The surface that this nanobody covered on its target, a bacterial SCP2 domain-containing protein, combined a helical patch, rich in leucine and carrying a tryptophan, with a short strand in which two arginines flanked a valine.

Target sequence: MAEVKVKEGEELNGLGVILKETMDKNLQDPGKYRAVEKLNASVVIRETSSRVAVTLHFRRGEIEIQNDAIERPTAYQEAGFENLAYISSGQLSPTWALLTGKMRVRGNLLTLLKISRIMVLKG

Starting nanobody sequence: EVQLVESGGGLVQPGGSLRLSCAASGFTFRLEILAWYRQAPGKGRELVAGIVDPENTSYADSVKGRFTISRDNAKNTLYLQMNSLRPEDTAVYYCAATALNDVDFPSVFDYWGQGTLVTVSS

A model of the two together, with the target as the first chain:
């Protein structure tokens, strides 16, 4: 339960590897796990320059990651590699990134804010 | 029709405090993102602070540690507590909101207030 599972048969792209490692570490914190535990959603995360993407599936306590974007996810976020790294390291607040246009988002904002708890290494 | 009305501006000495309020009315949906912007004489409008919920706030570097944004969903009111005010904080302060459950940035905020003047002077 404290691990993001890779979709059967897939070898994650580089973005996926980094995100899985970050989320696996954060999910060891019970408070962060509880923040996403009841979530039922799909979230696409894309790097702007390369267009590399992954999809996260939250299924009420199970989290799966796969390569590439799916159609019609619950939420979508896209940012350049530097901004994704700044957010992941805690140097750039996800809220500030959203408000200043350093991150483009579409879809359910509350879902994106909930998952941010497990995508930042600090905190 | 959605209306945002700011209040609480005024004249204050450096080091003083003010609390701005923004009352929101005229909607049948939830305001998802609320923010304060300001525009000083001769300058463009700038983001001061934004809030989604108490755990998701952000501030301009120039106001961090001095200003606090908050919201009261029961009263549909946005607040900005401004402490340790400086002459450079002098500006018209605007409240801004988006009512969308979904967002598509870089969309601008859908709703804006008329502004409240804050003057920090000796």
């Amino acid at each position: 339960m404290a691990e993001v599972k890779v979709k059967e048969g897939e070898e994650l792209n580089g973005l996926g590897v980094i995100l899985k490692e970050t989320m696996d570490k954060n999910l060891q914190d019970p408070g962060k796990y509880r923040a996403v535990e009841k979530l039922n959603a799909s979230v696409v995360i894309r790097e702007t320059s390369s267009r590399v993407a992954v999809t996260l599936h939250f299924r009420r306590g199970e989290i799966e990651i796969q390569n590439d974007a799916i159609e019609r996810p619950t939420a979508y976020q896209e940012a350049g590699f530097e901004n994704l790294a700044y957010i992941s390291s805690g140097q750039l607040s996800p809220t500030w990134a959203l408000l200043t246009g350093k991150m483009r988002v579409r879809g359910n904002l509350l879902t994106l804010l909930k998952i941010s708890r497990i995508m930042v290494l600090k905190g | 029709e959605v209306q945002l009305v700011e209040s609480g501006g005024g004249l204050v000495q450096p080091g003083g405090s003010l609390r701005l309020s923004c009352a929101a009315s005229g909607f049948t949906f939830r305001l998802e993102i609320l923010a304060w912007y300001r525009q000083a004489p001769g300058k463009g409008r700038e983001l001061v602070a934004g809030i989604v919920d108490p755990e998701n706030t952000s501030y301009a570097d120039s106001v961090k540690g001095r200003f606090t944004i908050s919201r009261d969903n029961a009263k549909n009111t946005l607040y900005l507590q401004m402490n340790s005010l400086r002459p450079e904080d002098t500006a018209v302060y605007y409240c801004a909101a988006t009512a969308l459950n979904d967002v598509d940035f870089p969309s601008v905020f859908d709703y804006w207030g008329q502004g409240t003047l804050v003057t920090v002077s000796s």

All structures and binding effects described here were inferred by computation, and none was measured.

In the starting model, the binder's framework residues Leu47 and Ala60, with Ser58 of CDR2, gathered around target Trp96. Binder Ile33, Val52 and Phe109 lay against target Leu109, Leu113 and Leu99, respectively. In CDR3, Asp104 formed a salt bridge with target Arg106, while Val103 and Phe105 made backbone hydrogen bonds to target Gly107 and Val105. This design was the current lead when the rounds began.

Round 1 introduced N56L/Y59L in CDR2, and predicted binding was essentially unchanged. Asn56 had grazed target Thr95 and Leu113, whereas leucine settled against Leu113; position 59 stayed at the fringe of target Trp96. Elsewhere, binder Asp102 lost its contact with target Gly107, and Phe105 its hydrogen bond to target Val105, perhaps cancelling the added hydrophobic contact. Neither mutation was kept.

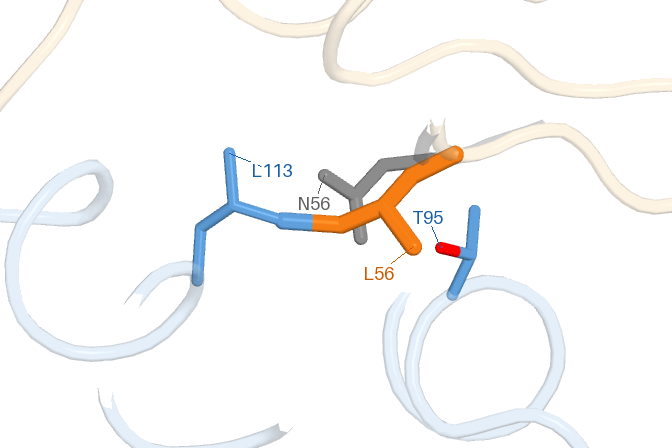
N56L is shown with the old side chain in gray, the new one in orange, and target Thr95 and Leu113 in blue. The close-ups each come from a single predicted structure, whose polar contacts are dashed; the discussion ignores those that don't recur across predictions.

In round 2, V52Y/F109Y was predicted to impair binding. Val52 in CDR2 and Phe109 in CDR3 had both rested on target leucines, and the variant could not be placed reliably on the target. Extra bulk or a hydroxyl may have suited those nonpolar spots poorly, but neither tyrosine could be blamed individually. The starting design remained the current lead.

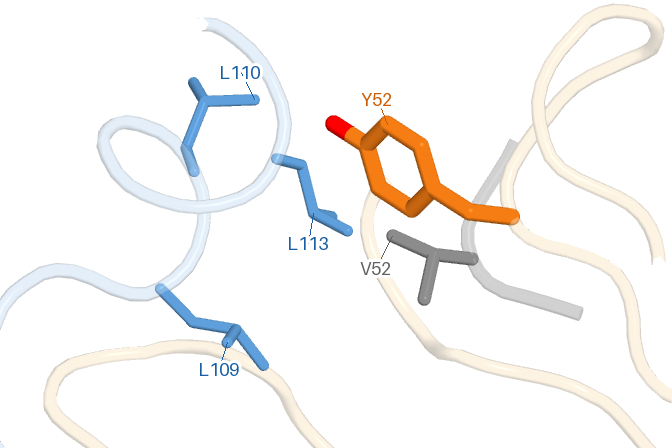
V52Y is shown with target Leu109, Leu110 and Leu113.

Round 3 brought S58A/D102R, which was predicted to improve binding. Alanine kept serine's contacts with target Thr95 and Trp96 while shedding a hydroxyl, a group that is costly to bury without a partner. In CDR3, Asp102 had touched target Gly107, but arginine found no lasting contact. Either easier burial or the altered charge could have helped, and both mutations entered the current lead.

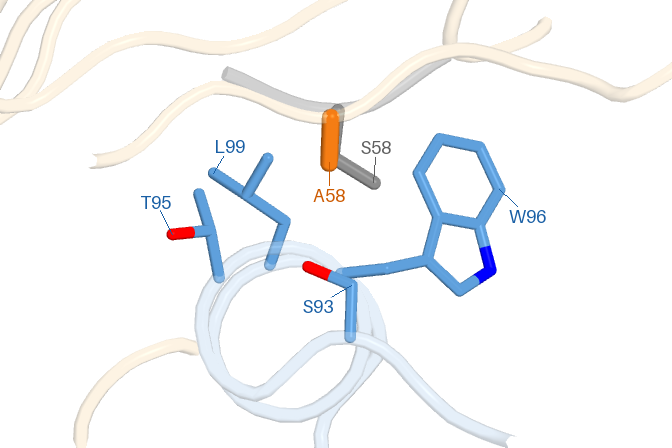
S58A appears beside target Ser93, Thr95, Trp96 and Leu99.

I33F/Y59T, in round 4, was predicted to impair binding and was dropped. In CDR1, Ile33 had leaned on target Leu109, and phenylalanine reached Thr95, Leu98 and Leu99 as well. Position 59 still only skimmed target Trp96. These contacts did not explain the decline, a reminder that touching more residues need not mean fitting better.

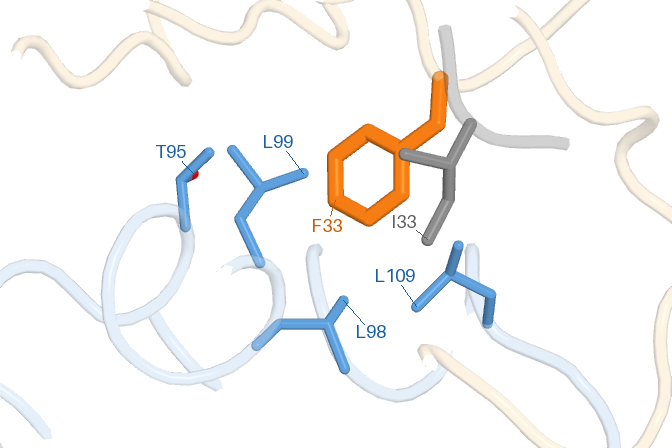
I33F is drawn with target Thr95, Leu98, Leu99 and Leu109.

Round 5 tested S107G alone, and predicted binding improved. Ser107 in CDR3 had made no persistent contact, while glycine lightly approached target Leu98, Leu99 and Gly101. Binder Asp104 now also packed against target Arg106, although binder Glu55 lost a salt bridge to target Arg117. Glycine permits backbone angles that other residues resist, which may have let the loop sit more comfortably. The mutation joined the current lead.

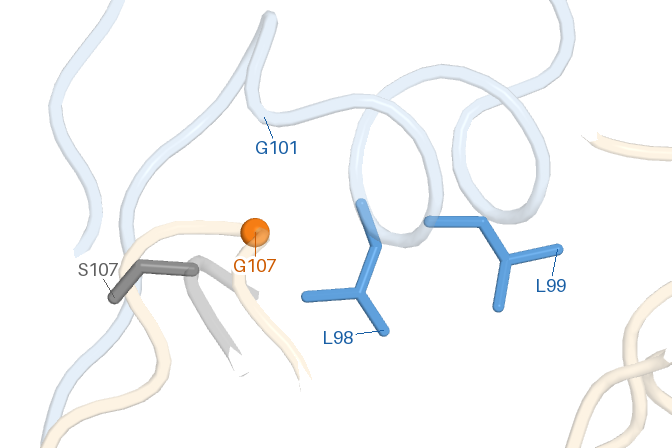
S107G is shown near target Leu98, Leu99 and Gly101.

With E32V in round 6, predicted binding held level. Glu32 in CDR1 had only brushed target Leu109, and valine made no stable contact, so there was apparently little to lose or gain. Glutamate stayed.

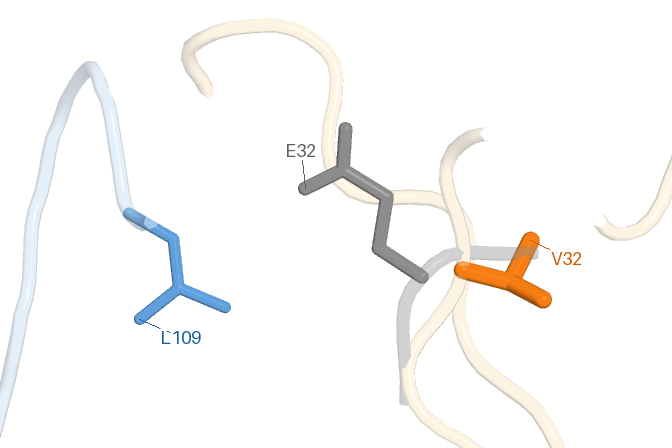
E32V appears with target Leu109.

Round 7 combined A58M/F105Y and was predicted to impair binding severely. Ala58 had fitted against target Thr95 and Trp96, while Phe105 had lain on target Leu98 and hydrogen-bonded to the backbone of Val105. No dependable bound arrangement emerged for the variant. A long methionine in a tight space or a hydroxyl beside a leucine could each have been responsible, and both were discarded.

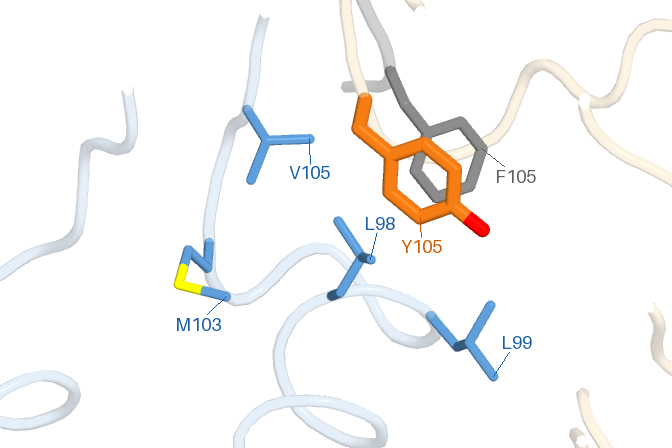
F105Y is drawn with target Leu98, Leu99, Met103 and Val105.

In round 8, A58L by itself was predicted to impair binding greatly. Alanine's fit against target Thr95 and Trp96 gave way to a complex that could not be modelled with confidence. This single mutation suggested that position 58 lacked room for a large side chain, even a hydrophobic one. Methionine might therefore have sufficed to spoil the previous round, leaving the effect of F105Y unknown. Ala58 was retained.

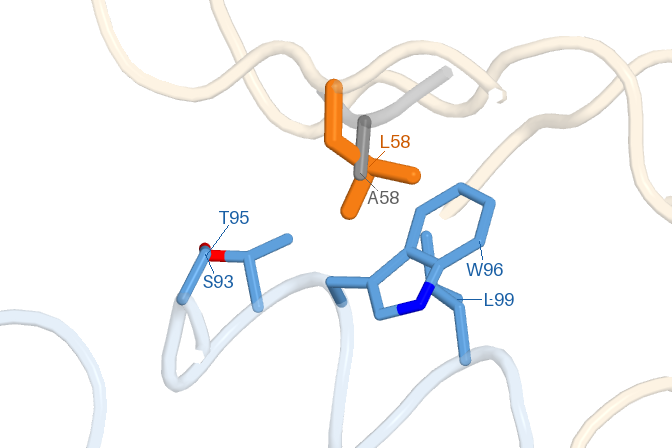
A58L is shown among target Ser93, Thr95, Trp96 and Leu99.

Round 9 made T57A/A58G in CDR2, with no appreciable change in predicted binding. Position 57 grazed target Thr95 before and after. Glycine at 58 traded alanine's firmer packing for light contact with target Thr95, Trp96 and Leu99. Shrinking this position seemed far easier to accommodate than enlarging it, but the current lead stood.

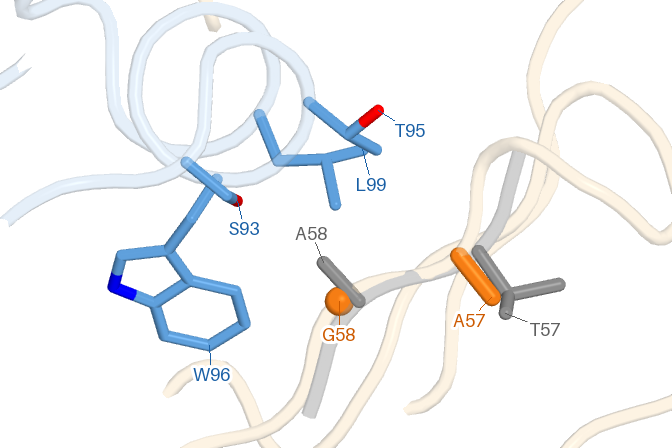
T57A/A58G appears with target Ser93, Thr95, Trp96 and Leu99.

G50E/N56Y followed in round 10 and was predicted to impair binding sharply. In the current lead's CDR2, Gly50 lay just within reach of target Leu99, and Asn56 by now rested on Leu113. The variant yielded no trustworthy placement. Forcing a charged glutamate beside a leucine was a plausible cause, though the bulky tyrosine could also have contributed. The pair was set aside.

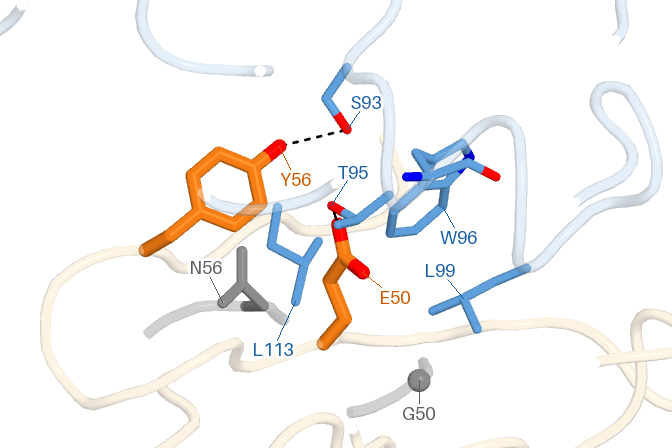
G50E/N56Y is drawn with target Ser93, Thr95, Trp96, Leu99 and Leu113.

Round 11 isolated A58G, which left predicted binding about where it was. Packing against target Thr95 and Trp96 again loosened into glancing contact with those residues and Leu99. Smallness thus appeared to matter more here than the methyl group itself. The current lead kept alanine.

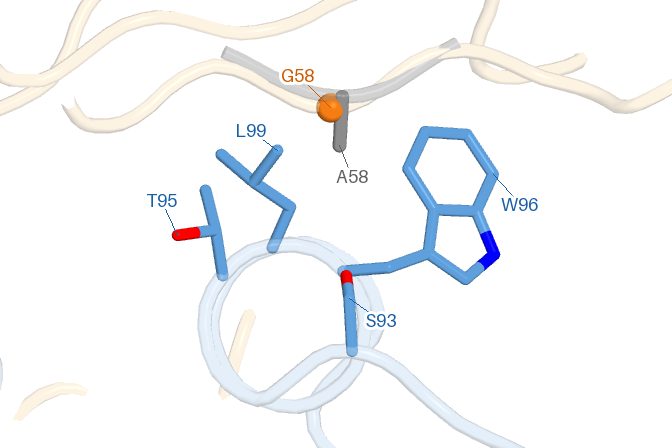
A58G is shown beside target Ser93, Thr95, Trp96 and Leu99.

In round 12, P54E/P106G was predicted to improve binding. Position 54 in CDR2 had no settled target contact as either residue. In CDR3, Pro106 had skimmed target Gly101 and Arg104, and glycine added a faint contact with Met103. So small a difference hardly explained the gain. Removing a proline's backbone constraint may have relaxed either loop, but the two effects were not separated. Both mutations passed into the current lead.

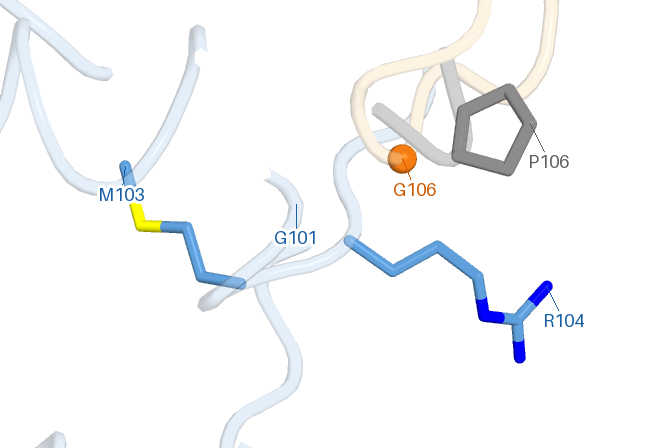
P106G appears with target Gly101, Met103 and Arg104.

R102H, in round 13, was neutral for predicted binding and was not adopted. Neither arginine nor histidine held a target contact, suggesting that the interface did not depend specifically on arginine at this CDR3 position.

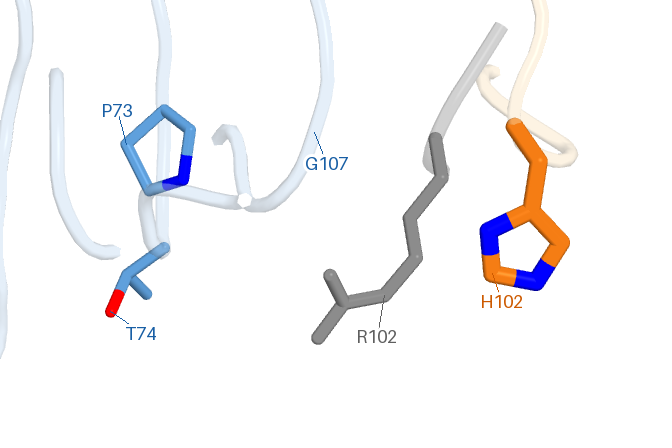
R102H is drawn with target Pro73, Thr74 and Gly107.

Round 14 tried V52I, and predicted binding stayed much the same. Valine by this stage contacted target Leu109 and Leu113, whereas isoleucine packed only against Leu113. The site seemed to tolerate a slightly larger aliphatic group without rewarding it, and valine remained.

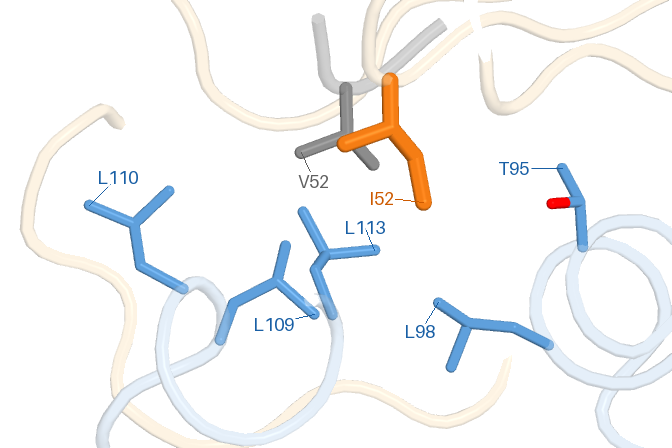
V52I is shown with target Thr95, Leu98, Leu109, Leu110 and Leu113.

Round 15, N101I, made no real difference to predicted binding. Neither residue at this CDR3 position engaged the target consistently, so the added hydrophobic surface presumably had no partner. The current lead kept asparagine.

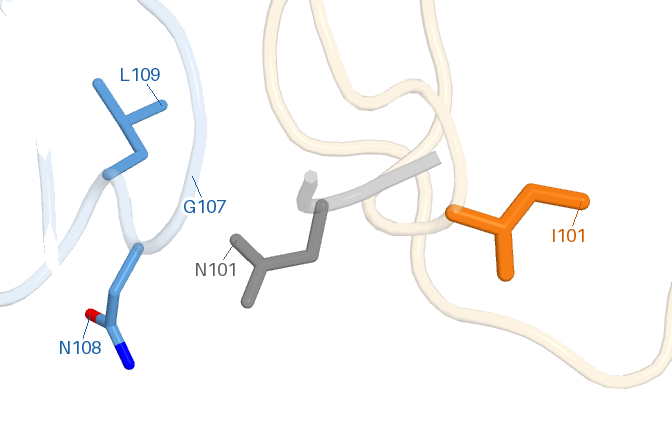
N101I appears with target Gly107, Asn108 and Leu109.

In round 16, D104M/F105D was predicted to impair binding heavily. Binder Asp104 had formed salt bridges with target Arg104 and Arg106, while Phe105 had covered target Leu98 and bonded to the Val105 backbone. After mutation, binder Met104 took over the Leu98 contact and the hydrogen bond, Asp105 paired with target Arg104, and binder Val103 met target Arg106. The loop had apparently slipped along the strand. Losing the Arg106 salt bridge, the aromatic ring or both may have been costly, and the pair was rejected.

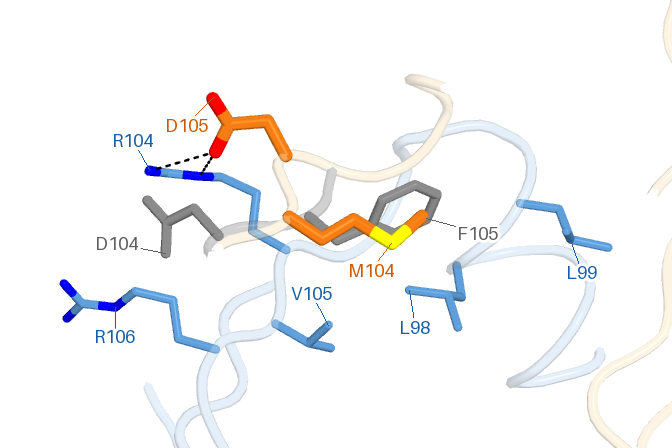
D104M/F105D is drawn with target Leu98, Leu99, Arg104, Val105 and Arg106.

The best design overall was the one from round 12, carrying P54E/S58A/D102R/P106G/S107G. It was predicted to bind far better than the starting nanobody, and its interface was modelled with moderate confidence.

Final sequence: EVQLVESGGGLVQPGGSLRLSCAASGFTFRLEILAWYRQAPGKGRELVAGIVDEENTAYADSVKGRFTISRDNAKNTLYLQMNSLRPEDTAVYYCAATALNRVDFGGVFDYWGQGTLVTVSS

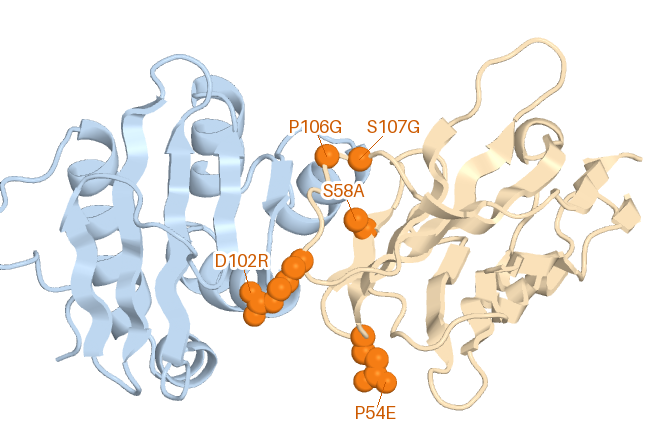
The whole final complex is shown with the target in pale blue, the binder in pale orange and the side chains that differ from the start as orange spheres.

Taken together, the predictions favored a binder that met the target's helical patch with mostly nonpolar side chains of modest size. Binder Ile33 covered target Leu98 and Leu109, Val52 covered Leu109 and Leu113, and Asn56 also rested on Leu113. Isoleucine served about as well at 52. Binder Leu47, Ala58 and Ala60 surrounded target Trp96, with position 58 best kept as small as alanine or glycine. Along the strand, the models favored an acidic binder residue at 104 facing the two arginines, and phenylalanine at 105 lying on target Leu98 with its backbone bonded to Val105. Glycine was favored at binder position 107, and possibly at 106.

The clearest thing to avoid was bulk at binder position 58. On the weaker evidence of paired mutations, the predictions also disfavored G50E/N56Y, V52Y/F109Y, I33F/Y59T and reversing the acidic and hydrophobic order at 104 and 105. The replacements at binder positions 32 and 101, and histidine for arginine at 102, made no lasting contact and offered no predicted benefit.